Minibinder design against Delphacidae cytochrome oxidase complex assembly protein 1

Target sequence (possibly one domain of the protein): MVQMMTLVKLTSICGFACVATMSSYQFYITKKAQERPYFKDAMEILRDHSAAKKLLGEPVQSGFVDALSGRSRGDESKVDLYVNVKGSKLKGELFINAISNEEGNWLLNRVELEMKDKAGGKVLIYDRNSTEDSSAHEILQ

Starting binder sequence: DPEIILKILKILSSILKSILKVVKEFKEKGEGLSEEEKKKLKEEEKIAKSLLKFLEKFEKKVKRNL

This is the structural model for those sequences.
Amino acid sequence: MVQMMTLVKLTSICGFACVATMSSYQFYITKKAQERPYFKDAMEILRDHSAAKKLLGEPVQSGFVDALSGRSRGDESKVDLYVNVKGSKLKGELFINAISNEEGNWLLNRVELEMKDKAGGKVLIYDRNSTEDSSAHEILQ
Amino acid sequence: DPEIILKILKILSSILKSILKVVKEFKEKGEGLSEEEKKKLKEEEKIAKSLLKFLEKFEKKVKRNL
Repeated sequence: MVQMMTLVKLTSICGFACVATMSSYQFYITKKAQERPYFKDAMEILRDHSAAKKLLGEPVQSGFVDALSGRSRGDESKVDLYVNVKGSKLKGELFINAISNEEGNWLLNRVELEMKDKAGGKVLIYDRNSTEDSSAHEILQ
Repeated sequence: DPEIILKILKILSSILKSILKVVKEFKEKGEGLSEEEKKKLKEEEKIAKSLLKFLEKFEKKVKRNL
């Protein structure tokens, strides 16, 4: 005879194990992403971006990659990453789009920063196609 | 460690399926269950089904990234 308390205990243990497994996977994906050249380039551009530094505050640090929502995707030619970033003043989410050329070299295509404050703006940090055309003050409205 | 993660997910799914089997057996036996016990059983079934659905989706994401 299986008792009701045993079912509750097993379900709770499984729930806890699910959370632990999710966290481990998220950590693994984040670590793997941080080793990529396009990730290092994107963070360098973000840390040198005067508007982003002013909004986030120095120092700017990367957090976990959002591996759980399905927004972060990649294949052999293209990658989209959503990365949590934190400064001394604010937190934000960094979008990184990179493309691979035929020789296997990765190039940054687009980098955007979205703030988590009430002003809630998106800032274009880098756009490969519009680098000279973009003013640093272009704001989505 | 994607292979280890996949192995853990399979074990968790197997455990959850066993929990749902026990819940089904209690529902078929019906006799002697109070209203509170029926509520708890329904709640446990809901939680176990939700976790199983989540694990199946998560497993697909892990396999896709391999």

Every structure and binding effect described here is a computational prediction, not a measurement.

1. The I8S/R64T variant is predicted to bind about as well as the parent sequence, meaning the best design so far. Binder Ile8, on helix 1, only grazes target Thr21, and binder Arg64, on helix 2, has no stable contact, so there is probably little to lose. The variant cannot be placed reliably on the target, and neither replacement is kept.

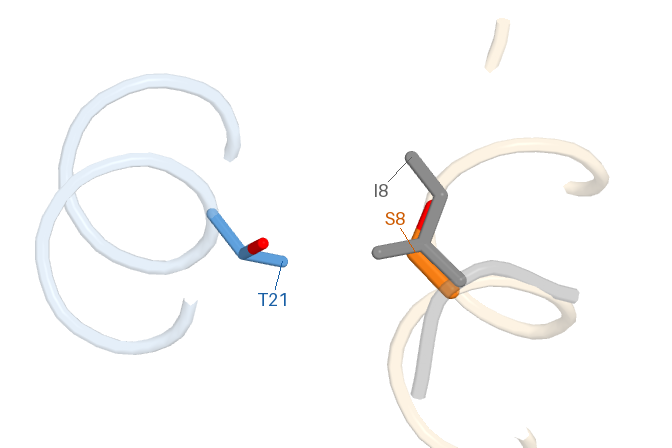
I8S near target Thr21, with the old side chain gray, the new one orange and the target blue. These views use one predicted model apiece and draw its polar contacts as dashes; the discussion ignores those that don't recur across predictions.

2. If you make L12Y and F58R, predicted binding goes down. Binder Leu12 lies against target Cys14, Ala17 and Cys18, while binder Phe58 covers target Thr21, Met22, Tyr25 and Leu68. A bulky phenol and a charge may suit this largely nonpolar surface poorly, but the new pose is uncertain and the effects cannot be separated.

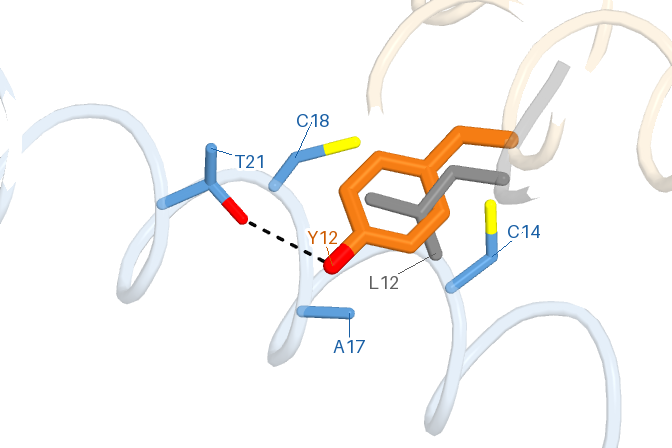
L12Y with target Cys14, Ala17, Cys18 and Thr21.

3. What V23K does, basically, is reduce predicted binding. Binder Val23, on helix 1, just brushes target Leu7. Lysine may bring a charge too near the hydrophobic interface, though there is no dependable model of where it sits.

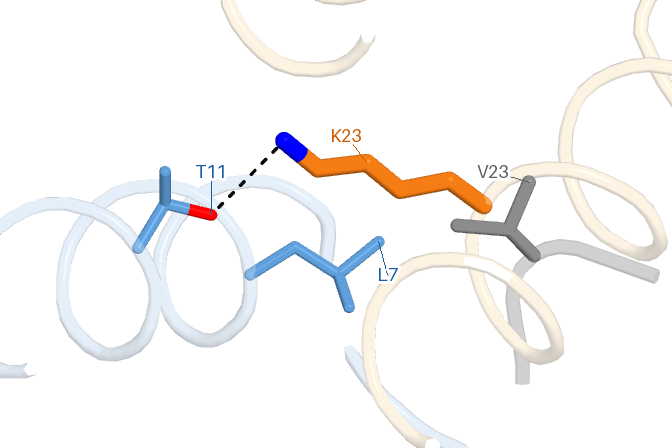
V23K near target Leu7 and Thr11.

4. The L51H/N65I variant is expected to bind less tightly than the parent sequence. On binder helix 2, Leu51 rests on target Gly15 and Cys18, and Asn65 hydrogen-bonds to target Tyr25. Histidine is more polar than leucine, and an isoleucine side chain cannot form that bond. Either could matter, but the variant's geometry is unresolved.

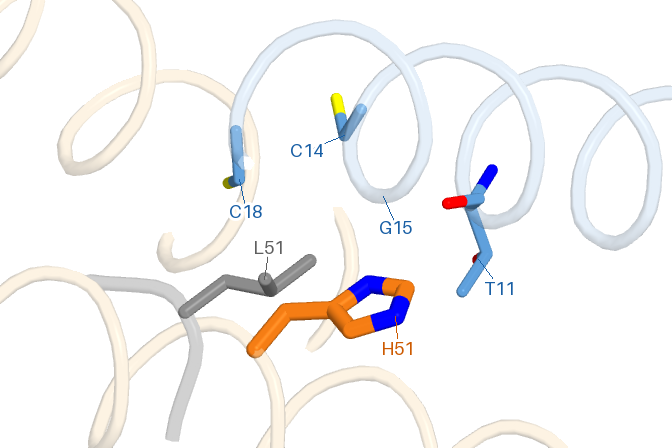
L51H with target Thr11, Cys14, Gly15 and Cys18.

5. If you make F58M, predicted binding stays roughly put, and the parent sequence is retained. Methionine plausibly preserves some of the ring's nonpolar packing around target Met22, Tyr25 and Leu68, although the model is too uncertain to show this.

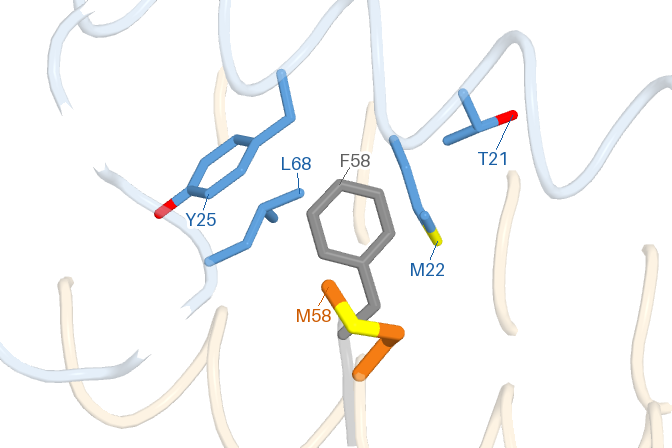
F58M with target Thr21, Met22, Tyr25 and Leu68.

6. What E28A and K61I do together is boost predicted binding greatly, and this design becomes the parent sequence. On binder helix 2, Lys61 hydrogen-bonds to the backbone of target Leu68, whereas Ile61 sits against Gly70 in the same target loop. Binder position 28 has no lasting contact before or after. Nonpolar packing on the loop is a plausible cause, but neither replacement is tested alone. The gain comes despite binder Arg64 now lying near the like charge of target Arg73.

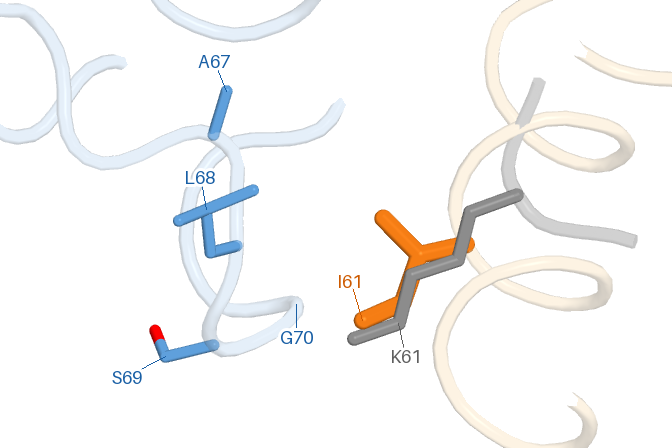
K61I with target Ala67, Leu68, Ser69 and Gly70.

7. The I19F variant is predicted to bind far less tightly than the parent sequence. Binder Ile19, on helix 1, contacts target Leu10. Phenylalanine also reaches target Leu7, but binder Leu51 loses its contact with target Gly15. The larger ring may disturb the seating of the other helix, so an added contact need not mean a better fit.

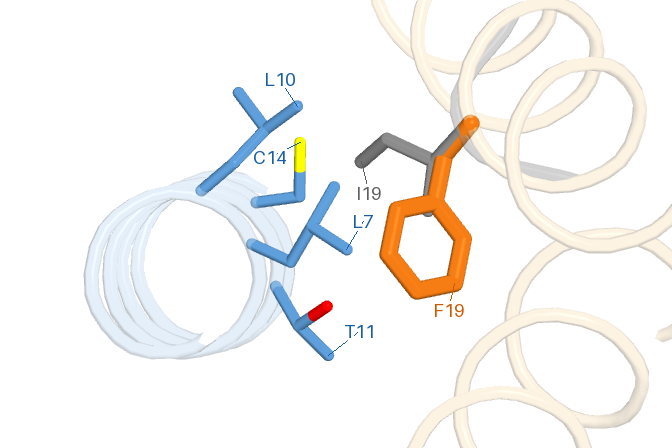
I19F with target Leu7, Leu10, Thr11 and Cys14.

8. If you make I5A and I19M, computed binding goes down sharply. Binder Ile5, early in helix 1, leans on target Tyr25, while alanine only skims target Thr21 and Tyr25. Binder Met19 keeps the contact with target Leu10 and adds Thr11. Lost packing at position 5, a poorer shape at position 19, or both could be responsible.

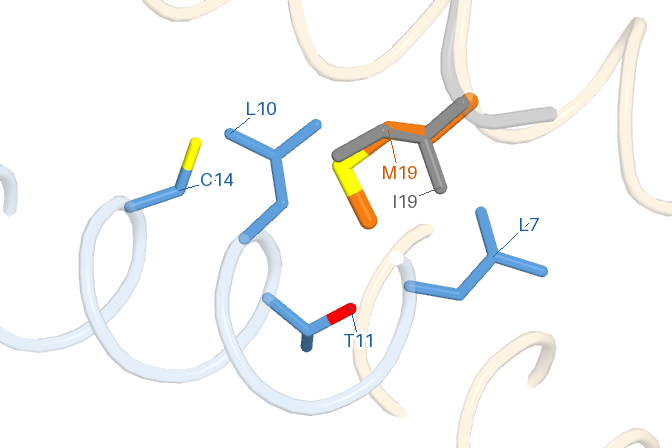
I19M with target Leu7, Leu10, Thr11 and Cys14.

9. What V22F and F26W do is leave predicted binding about as it was, and neither is kept. Both helix 1 positions touch target Leu7 before and after, and binder Trp26 extends to target Gln3 and Met4. This end of the interface seems to accommodate extra bulk without rewarding it.

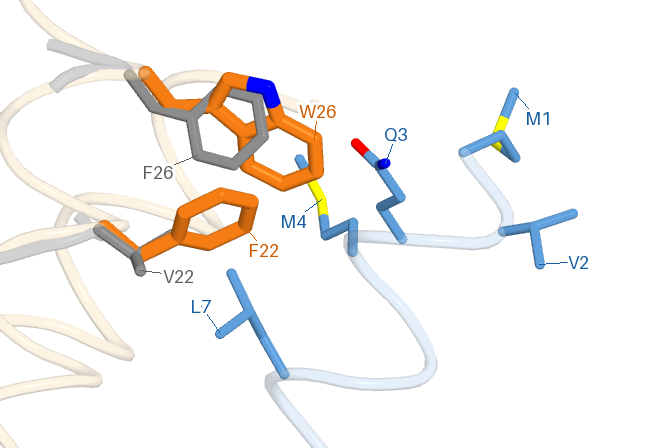
F26W and V22F with target Met1, Val2, Gln3, Met4 and Leu7.

10. The I19F/F58Y variant is expected to bind much less tightly than the parent sequence. Binder Phe19 again meets target Leu7 and Leu10. Binder Tyr58 holds on to target Met22 and Leu68 but loses Tyr25. Since I19F alone causes a large drop, the tyrosine's own effect is unclear.

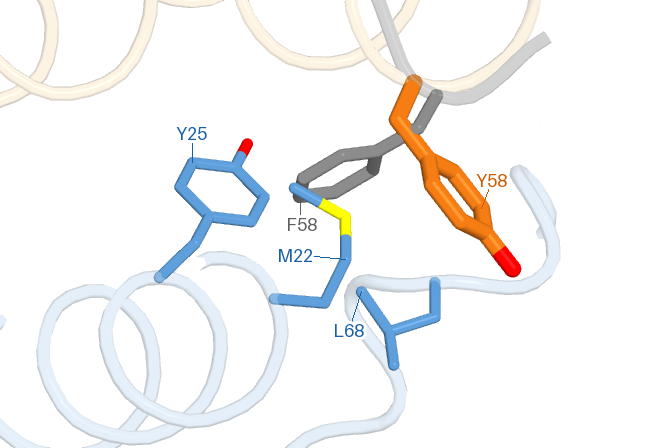
F58Y with target Met22, Tyr25 and Leu68.

11. If you make L12S and N65V, predicted binding falls steeply. Small, polar serine is unlikely to match the packing of binder Leu12 against target Ala17 and Cys18, and valine cannot supply the hydrogen bond from binder Asn65 to target Tyr25. No trustworthy pose emerges, and either loss could dominate.

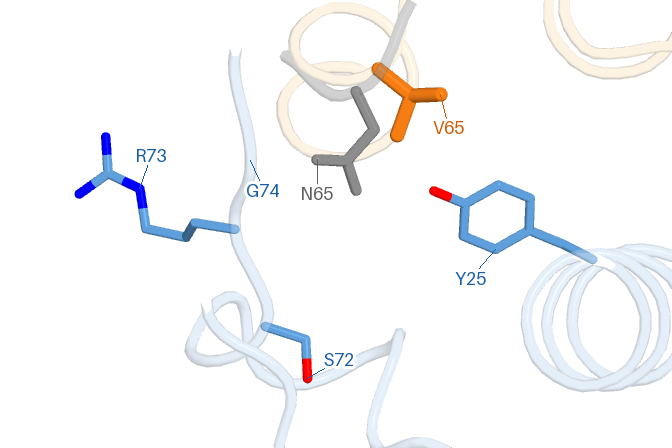
N65V with target Tyr25, Ser72, Arg73 and Gly74.

12. What F26V and E37D do is leave computed binding essentially unchanged, so the parent sequence stands. Binder Phe26 and Glu37 contact target Leu7 and Met4, respectively, while the shorter Val26 and Asp37 scarcely reach target Gln3 and Met4. The original contacts appear to be dispensable.

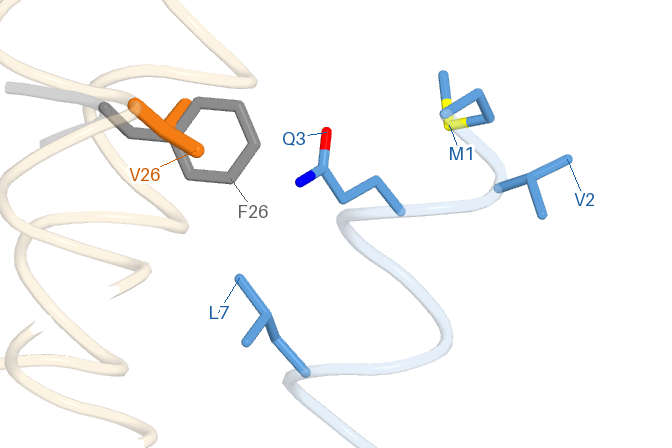
F26V with target Met1, Val2, Gln3 and Leu7.

13. The I5F variant is predicted to bind more tightly than the parent sequence, and takes its place. Binder Ile5 contacts target Tyr25, whereas Phe5 spreads across target Ser24, Tyr25 and Tyr28. The gain belongs to this replacement alone, probably because a broad aromatic ring suits a patch formed by tyrosines one helical turn apart.

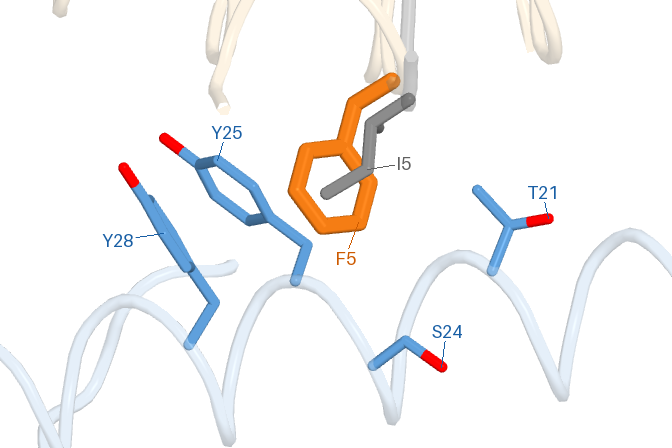
I5F with target Thr21, Ser24, Tyr25 and Tyr28.

14. If you make F5V and I61V, predicted binding goes down. Binder Val5 keeps target Tyr25 but gives up Ser24 and Tyr28. Binder Val61 still touches target Gly70 and adds Leu68. Losing the ring is an explanation consistent with design 13, although position 61 may contribute.

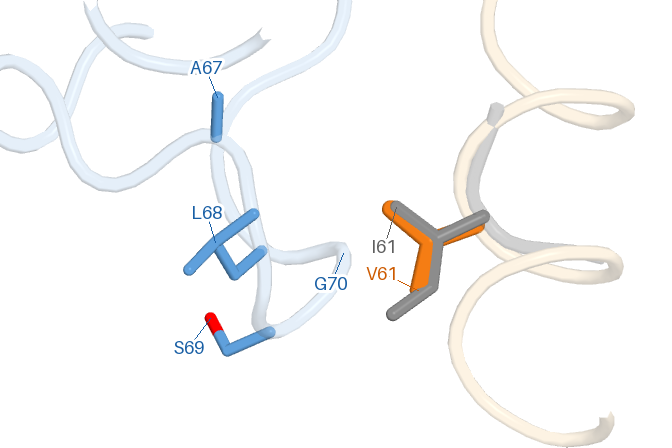
I61V with target Ala67, Leu68, Ser69 and Gly70.

15. What F26M and F54M do is boost predicted binding, and both enter the parent sequence. Binder position 26 shifts from target Gln3 and Leu7 to Met4. On helix 2, binder Met54 keeps the contact with target Met22 and adds Cys18, and binder Lys40 now also rests on target Met4. Flexible methionines may follow the target helix better than rigid rings do here, but the credit cannot be divided.

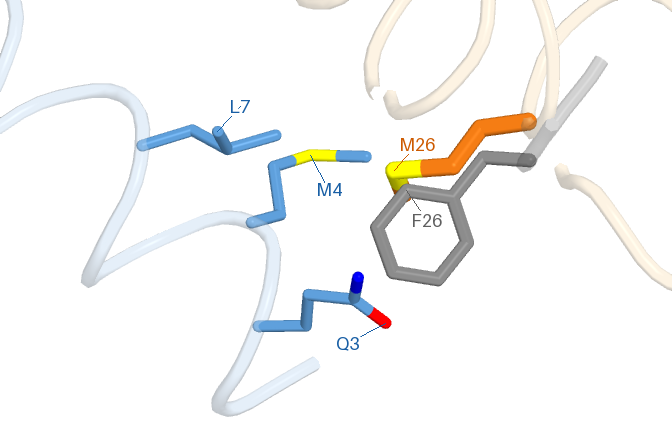
F26M with target Gln3, Met4 and Leu7.

16. The K29N variant is expected to bind about as well as the parent sequence and is not adopted. Neither lysine nor asparagine at this helix 1 position makes a persistent contact with the target, which probably explains the result.

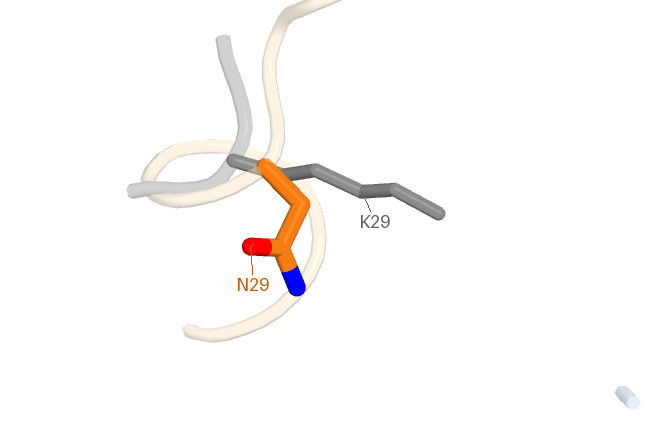
K29N, with no target residue near enough to draw.

17. If you make L66N, predicted binding stays about level, and the replacement is not kept. The binder's last residue lies outside the helices and does not steadily engage the target in either form. Binder Ile61 loses a contact with target Ser69, apparently at little cost.

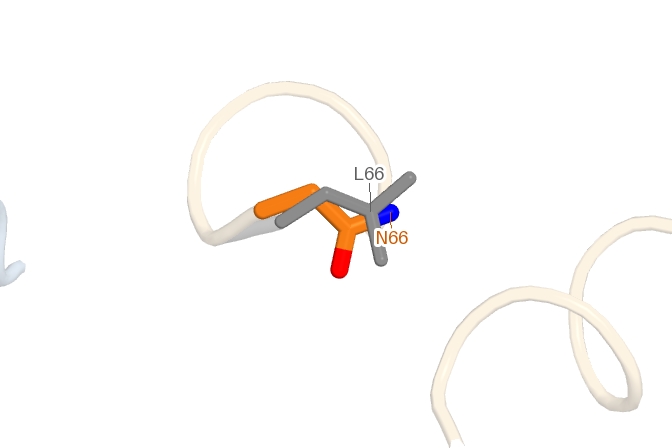
L66N, with no target residue near enough to draw.

The best design carries I5F, F26M, E28A, F54M and K61I, and is predicted to bind far better than the starting binder, with a confidently modelled interface.

Final binder sequence: DPEIFLKILKILSSILKSILKVVKEMKAKGEGLSEEEKKKLKEEEKIAKSLLKMLEKFEKIVKRNL

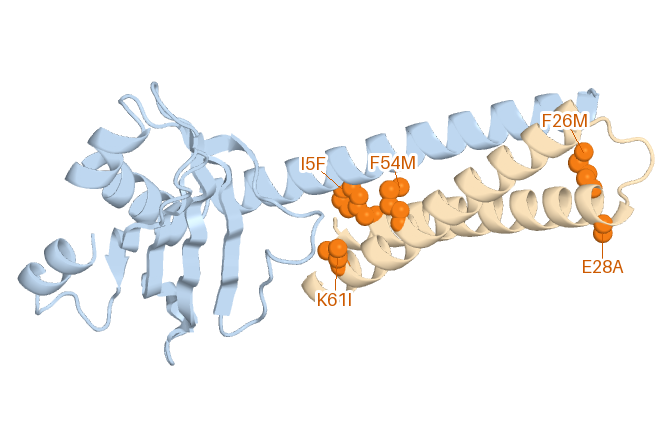
The final complex, with the target pale blue, the binder pale orange and side chains that differ from the start as orange spheres.

The predictions favor a mostly nonpolar face on two binder helices, laid along the target helix from Met4 to Tyr28. The clearest single preference is an aromatic ring at binder position 5, against target Ser24, Tyr25 and Tyr28. In the middle, they favor keeping binder Leu12 against target Ala17 and Cys18, binder Ile19 against target Leu10 and Thr11, and binder Leu51 over target Gly15. Binder position 58 accepts phenylalanine or methionine. Binder Ile61 on the target's Gly70 loop is favored together with binder Ala28, and binder Met26 and Met54 are favored as a pair. The modelled hydrogen bonds run from binder Glu44, which is never varied, to target Thr11, and from binder Asn65 to target Tyr25.

The predictions disfavor phenylalanine at binder position 19 and lysine at 23. Paired replacements also argue, less directly, against small side chains at 5, polar or charged ones at 12 and 51, arginine at 58 and nonpolar ones at 65. The replacements tried at binder positions 8, 22, 29, 37, 64 and 66 appear in designs with little predicted change.